# Edits to an antibody Fv against a Natronococcus output domain

The target was a halobacterial output domain-containing protein from Natronococcus, possibly just one domain of it. The site comprised short helices and their neighboring loops, a mix of hydrophobic, small polar and acidic residues.

Target sequence: MSVSPPSDRLTPIDDAAGRTVYYDADRDTYHVWWTDDGPQSASTALVLAVGAVLETDPAELEALSRRVDPDALDALFSHWARHGLESGRVSFQFARCSVTGYASGEFRIELPDSD

Starting Fv: VH: EVKLEESGGGLVQPGGSMKLSCAASGFTFSVEQMDWVRQSPEKGLEWVAEINAPVFGGAIHYAESVKGRFTVSRDDSKSSVYLQMNSLRAEDTGIYYCSGRRLFYWGQGTLVTVSA VL: QVVLTQSPGIMSASPGEKVTITCSASSSVKGMYWFQQKPGTSPKLWIYSTSRLASGVPARFRGSGSGTSYSLTISRMEAEDAATYYCQQNSENPVTFGGGTKLEIK

A model of the two together, with the target as the first chain:
């Protein structure tokens, strides 16, 4: 259960590529899981999820490369997946969201409070 | 269903110019790198150019054999990628493929013939 | 740049025969991609990340290797497998392809 969302606790939201982003109303957080068993990179999964959260076409988002090197992010997640690591995280701001990536392949996305 | 449709190929004289177009559908174009790859009997498959999505920095790279002569561009509002080819040479002759998602998707190709 | 050398250039195999196509890299790469091409059609992604089959690829295909030595194996040749196979690396710029192996059915 650590990487699978409970079906009755989360609200699914589809992204543009058909990957499901889950909303946790109790925490006001969004979640997407990336796995190394498909052709899509971790950075692409993140961008699509943030686009779905913000209801914004990826072409209109802030460039992820301004916040983190997308190739480095992809390499980190691929490394975690290949070695079966379950602890580890990276956090950064992207498109006004707080993003945390976990070694499990999860991205947790959180809108900041308004000023 | 993924579709990539190239157009704009044909016969051109050495030193001439030509612009190839590729219209994409069936995937999220705005998050994907697009590439041009060409194929000839003499050189086989040869990567030509890449253009990344703007959200990933929009980086553009060219094969050494085409630098300074070819320009790749994209229009995300039309889900299209382009290849402007100038100063064409006989060795540029081949079938030009549009490719998406870092060479996962391929179009049918368009023939470019540079007559010598 | 990384030069990929495929062997053999051309081969024939009878139905049911095991087929192995090799790809040798001039320097170490992190993985290999394989494409199938039939006459009059564009290349199709066949194997990615060394060992992962693309969608719709029969289970009789297998990819393996590391470093400078990679292979594509067909456990039991079928007539529909006759095609040209290309290896490709993207670990180092520029992306490069092998020269191809033409596989024919006997």

All structures and binding effects came from computation rather than experiment. Each variant was compared with the parent sequence, meaning the best design up to that point. Numbering is sequential along each chain. Binder residues are marked VH or VL, and unmarked residues belong to the target.

## VH G57Q

VH Gly57, in CDR-H2, only grazed Ser65. There was reason to expect that G57Q made binding much weaker. No reliable complex emerged, perhaps because this part of the loop had no room for a side chain.

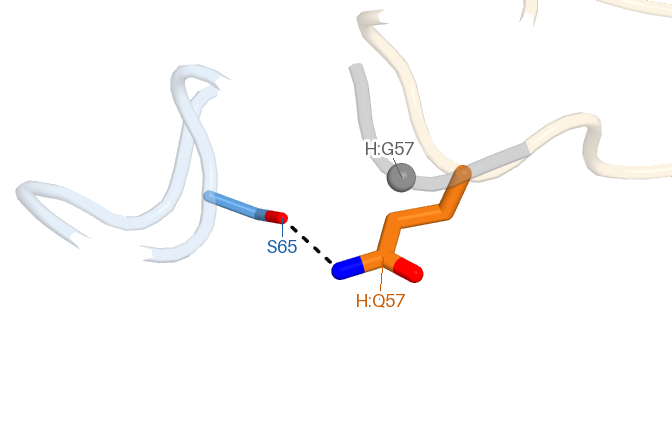
VH G57Q near Ser65, with the old side chain gray, the new one orange and target residues blue. Only one of the repeated predictions is pictured each time, with dashes for its possible hydrogen bonds; the text counts only contacts that most of the models share.

## VH R102Y

VH Arg102, in CDR-H3, had no consistent contact with the target. For R102Y, the predicted binding verdict was strongly unfavorable. The variant could not be placed with confidence. The contacts did not explain this, though losing a positive charge may have mattered against an acidic target.

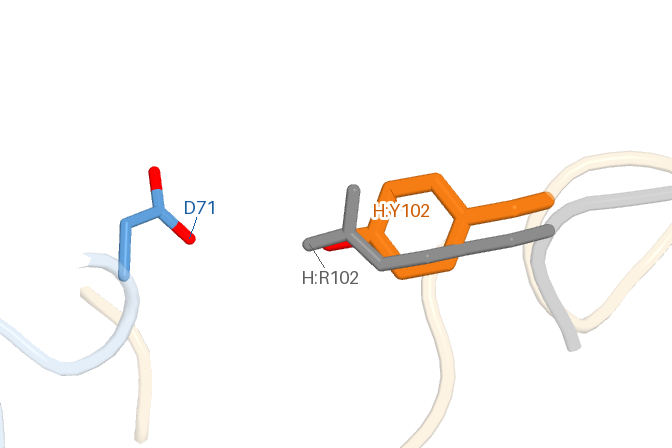
VH R102Y with target Asp71.

## VH R101K

VH Arg101, also in CDR-H3, lay against Pro39 and Gln40. Next to the parent sequence, the R101K variant was predicted to bind better, and the edit was kept. The lysine touched Pro39 but not Gln40, and VL Tyr48 now reached Pro39 too. A slimmer side chain of the same charge may have let the target loop settle closer.

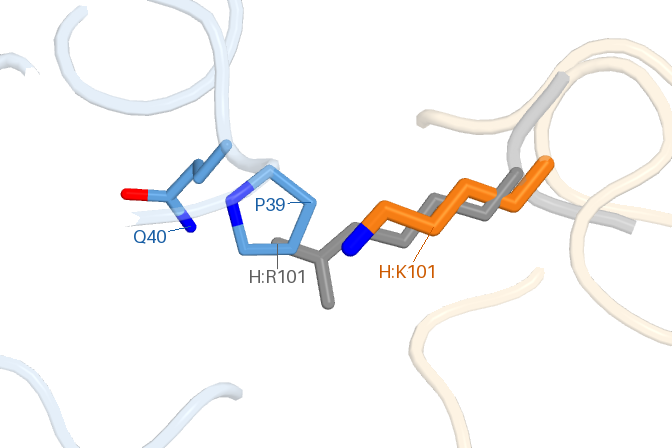
VH R101K with target Pro39 and Gln40.

## VH G57K

In the new parent sequence, the backbone of VH Gly57 hydrogen-bonded to Ser65. With G57K, modelled binding worsened sharply. No dependable binding arrangement was found. Lysine, like glutamine, may have crowded this close backbone approach.

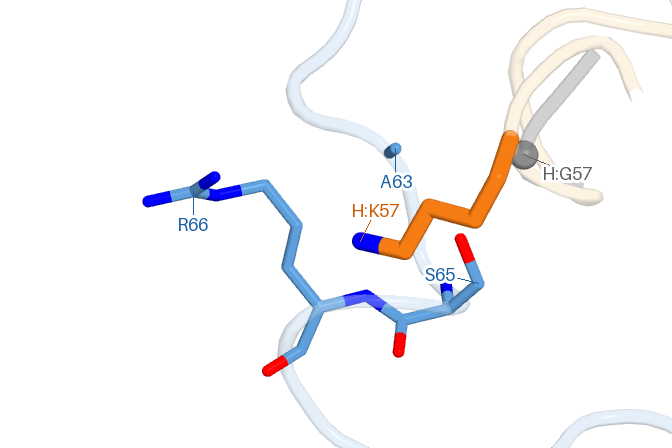
VH G57K, laid onto the parent's pose, with target Ala63, Ser65 and Arg66.

## VH V55L

VH Val55, in CDR-H2, rested on Val47 and shared a backbone-to-backbone hydrogen bond with Leu64. With V55L, the complex was expected to form far less readily. Its geometry became uncertain. Leucine is also hydrophobic but reaches farther, and may have pushed the paired backbones apart.

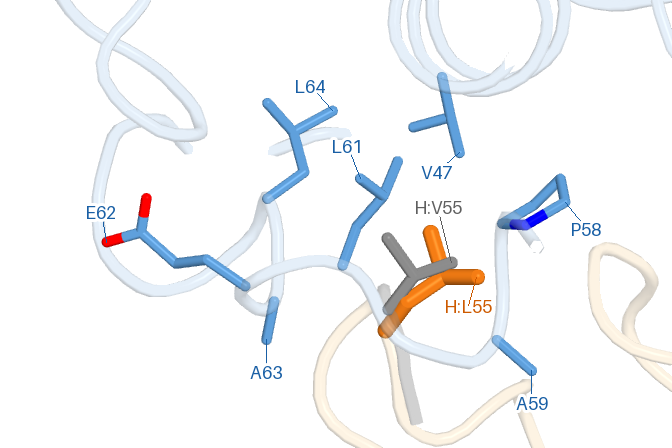
VH V55L with target residues including Val47 and Leu64.

## VH F56Y

VH Phe56, in CDR-H2, nestled among Ser43, Thr44, Val47, Leu64 and Pro70. There was reason to expect that F56Y weakened binding greatly. No convincing complex was obtained. The added hydroxyl probably fitted poorly in a snug, largely nonpolar pocket.

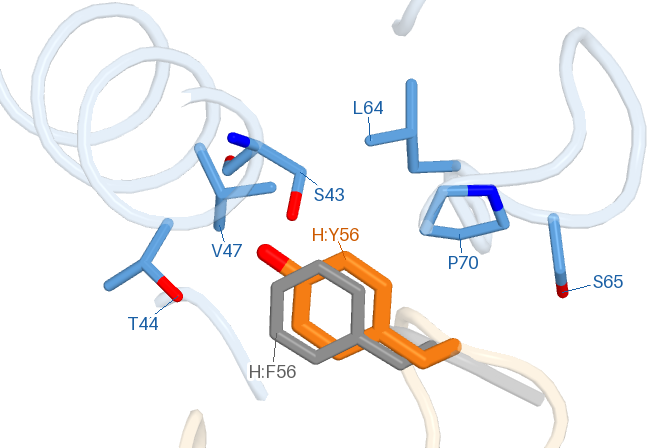
VH F56Y, laid onto the parent's pose, with target Ser43, Thr44, Val47, Leu64 and Pro70.

## VH V31L

VH Val31, in CDR-H1, sat against Thr44, Leu48 and Pro58. The computed binding verdict on V31L was strongly unfavorable. The Fv no longer had a well-defined position on the target, suggesting that the space between these helices suited compact valine but not the longer leucine.

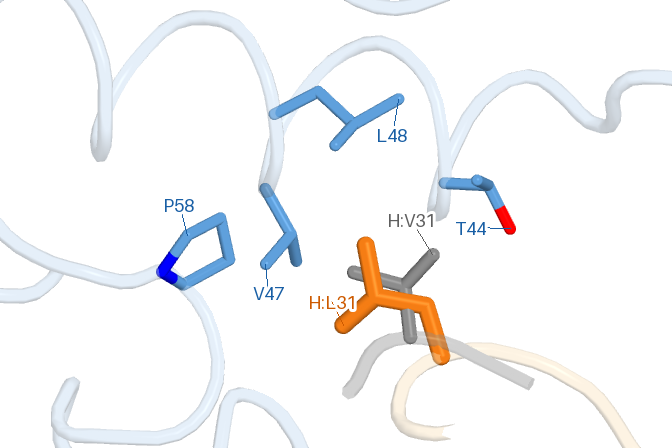
VH V31L with target Thr44, Val47, Leu48 and Pro58.

## VH T28V

VH Thr28, in CDR-H1, leaned on Leu48. Next to the parent sequence, the T28V variant bound better in the prediction, and it became the new parent. The Leu48 contact remained. Valine has nearly the shape of threonine, with a methyl replacing the hydroxyl, so it probably gave the leucine a more hydrophobic partner without extra bulk.

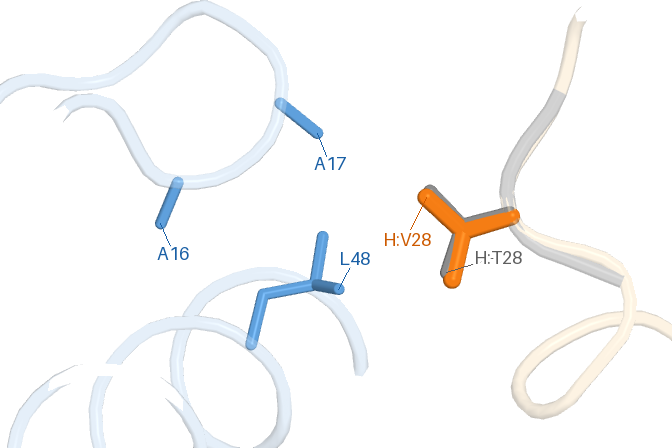
VH T28V with target Ala16, Ala17 and Leu48.

## VH G57Y

VH Gly57 still made its backbone hydrogen bond to Ser65. With G57Y, predicted binding worsened greatly. No trustworthy placement resulted. Amide, charged and aromatic side chains had now fared alike here, pointing to a lack of space or a backbone conformation that needed glycine.

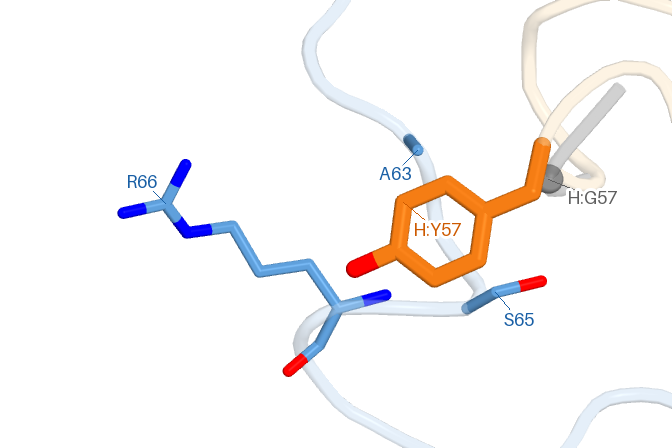
VH G57Y with target Ala63, Ser65 and Arg66.

## VH F56Y in the T28V background

VH Phe56 still touched Ser43, Thr44, Val47, Leu64 and Pro70. With F56Y on this parent, the complex was expected to form much less readily. The tyrosine hydrogen-bonded to Thr44 and stayed against Val47 and Pro70, but lost Ser43 and Leu64. The new bond apparently did not make up for the poorer fit.

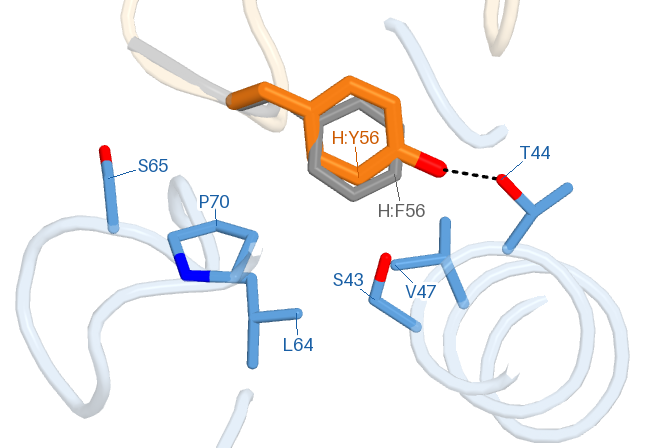
VH F56Y with target Ser43, Thr44, Val47, Leu64 and Pro70.

## VL G31E

VL Gly31, in CDR-L1, made no lasting contact with the target. There was reason to expect that G31E made binding stronger, and it was carried forward. The glutamate made no lasting contact either, although VH Ser30 gained one with Pro58. Any benefit was probably indirect, and the contacts did not reveal its cause.

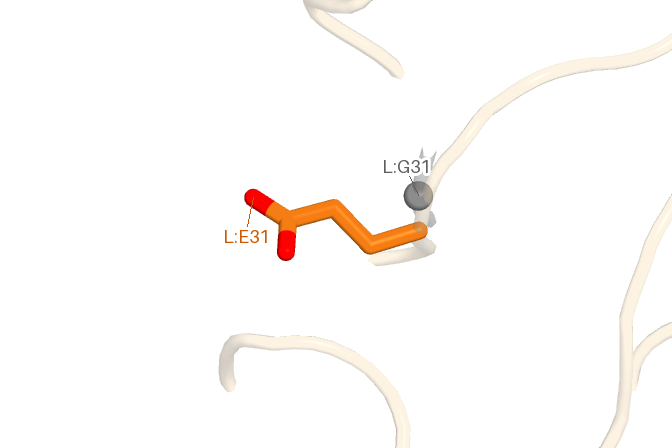
VL G31E, with no target residue close enough to be drawn.

## VH F104L

VH Phe104, in CDR-H3, lay against Pro39. For F104L, the predicted binding verdict was strongly unfavorable. The leucine did not hold on to the target, and VL Tyr48 also lost Pro39. Proline stacks well on aromatic faces, which likely explains why hydrophobicity alone was not enough.

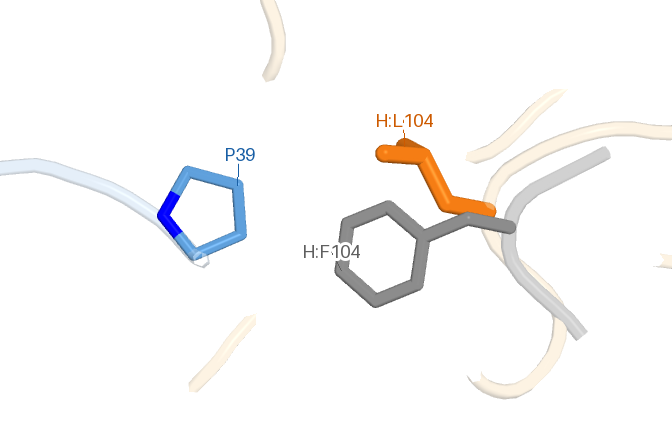
VH F104L with target Pro39.

## VH F56H

In the current parent sequence, VH Phe56 contacted Ser43, Thr44, Val47 and Pro70. By comparison, the F56H variant was predicted to bind far worse. It gave no credible complex. Histidine is smaller and more polar, and like tyrosine it probably brought polarity where a plain hydrocarbon ring fitted best.

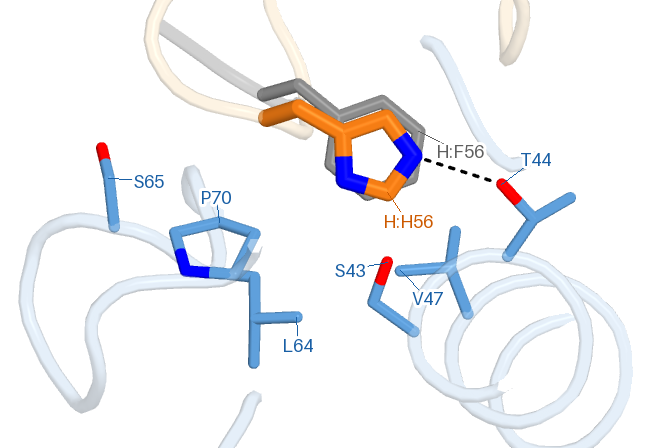
VH F56H with target Ser43, Thr44, Val47 and Pro70.

## VH K101S

VH Lys101 rested on Pro39. With K101S, computed binding worsened. The serine had no stable target contact. VH Tyr105 picked up Pro39, but VL Tyr48 lost it, and framework residue VH Asp76 lost Ala59. Serine was probably too short to reach the proline, and it also gave up the positive charge.

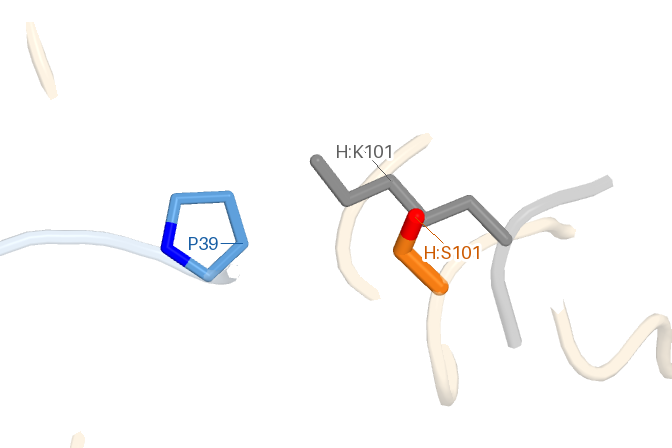
VH K101S with target Pro39.

## VL Y48F

VL Tyr48, a framework residue, also touched Pro39. With Y48F, the complex was expected to form less readily. The phenylalanine kept that contact, but VH Ser30 lost Pro58. The hydroxyl may have helped orient the Fv, although no hydrogen bond from it to the target was seen.

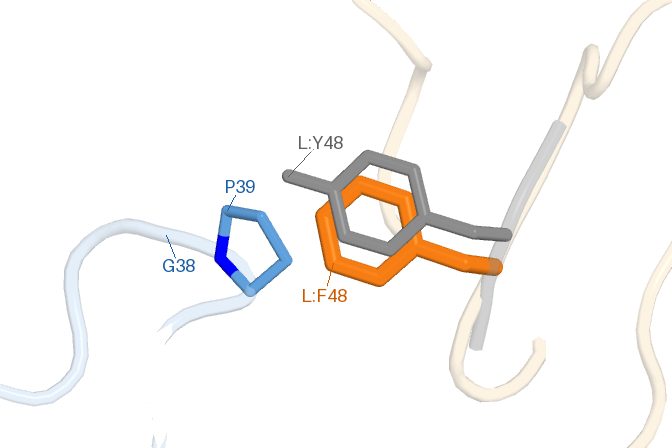
VL Y48F with target Gly38 and Pro39.

## VH F56Y in the G31E background

VH Phe56 again started against Ser43, Thr44, Val47 and Pro70. There was reason to expect that F56Y made binding much weaker on this parent too. The tyrosine hydrogen-bonded to Ser43 and Thr44, including the Thr44 backbone, and packed against Ser43 and Pro70. However, it left Val47, and VH Ser30 lost Pro58. Satisfying the hydroxyl seemed to come at the cost of hydrophobic packing.

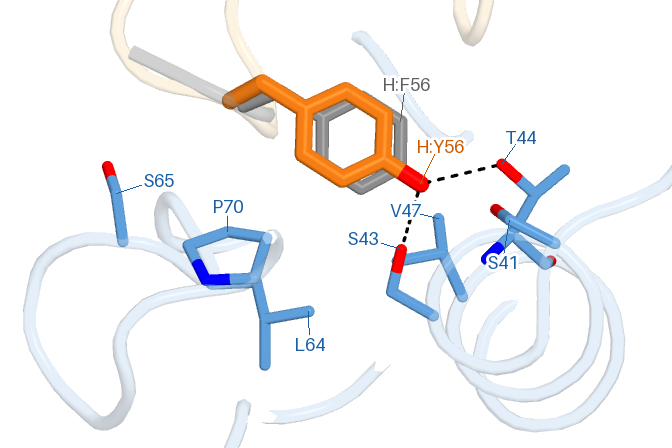
VH F56Y with target Ser43, Thr44, Val47 and Pro70.

## VH F104H

VH Phe104 sat against Pro39 in the parent sequence. The modelled binding verdict on F104H was unfavorable, though less so than for leucine. The histidine kept Pro39, while VH Ser30 lost Pro58. A flat ring apparently preserved some stacking, but this smaller, more polar one was only a partial substitute.

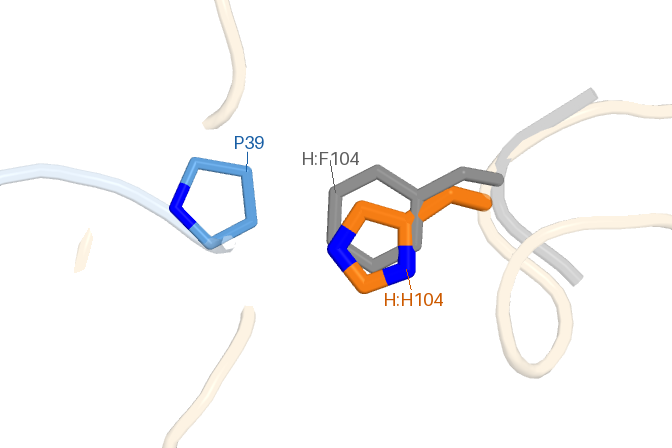
VH F104H with target Pro39.

## The final design

The best design carried VH R101K, VH T28V and VL G31E. It was predicted to bind far better than the starting Fv, with a confidently modelled interface.

Final Fv: VH: EVKLEESGGGLVQPGGSMKLSCAASGFVFSVEQMDWVRQSPEKGLEWVAEINAPVFGGAIHYAESVKGRFTVSRDDSKSSVYLQMNSLRAEDTGIYYCSGKRLFYWGQGTLVTVSA VL: QVVLTQSPGIMSASPGEKVTITCSASSSVKEMYWFQQKPGTSPKLWIYSTSRLASGVPARFRGSGSGTSYSLTISRMEAEDAATYYCQQNSENPVTFGGGTKLEIK

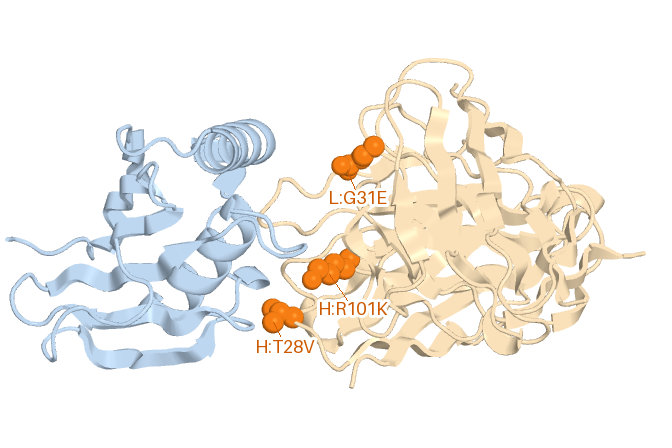
The final complex, with the target pale blue, the binder pale orange and side chains that differ from the start as orange spheres.

## What this target wants from a binder

On the helical face around Thr44, Val47 and Leu48, the predictions favored closely fitted nonpolar side chains: valine at VH 28, 31 and 55, and phenylalanine at VH 56. They also favored glycine at VH 57, next to the backbone hydrogen bonds from CDR-H2 to Leu64 and Ser65.

Around Pro39, they favored the aromatic rings of VH Phe104 and VL Tyr48, with a long, slim lysine at VH 101. VH Arg102 and VL Glu31 were preferred without any steady target contact. Hydrogen bonds from VH Ser30 to Asp57 and from VL Arg52 to Asp36, the latter pair also forming a salt bridge, added to the modelled interface, as did VH Asp76 against Ala59. Those positions were not varied.

The predictions argued against lengthening VH Val31 or VH Val55, adding a large side chain at VH 57, or removing the ring at VH 104. They also disfavored polar rings at VH 56, even when these made new hydrogen bonds.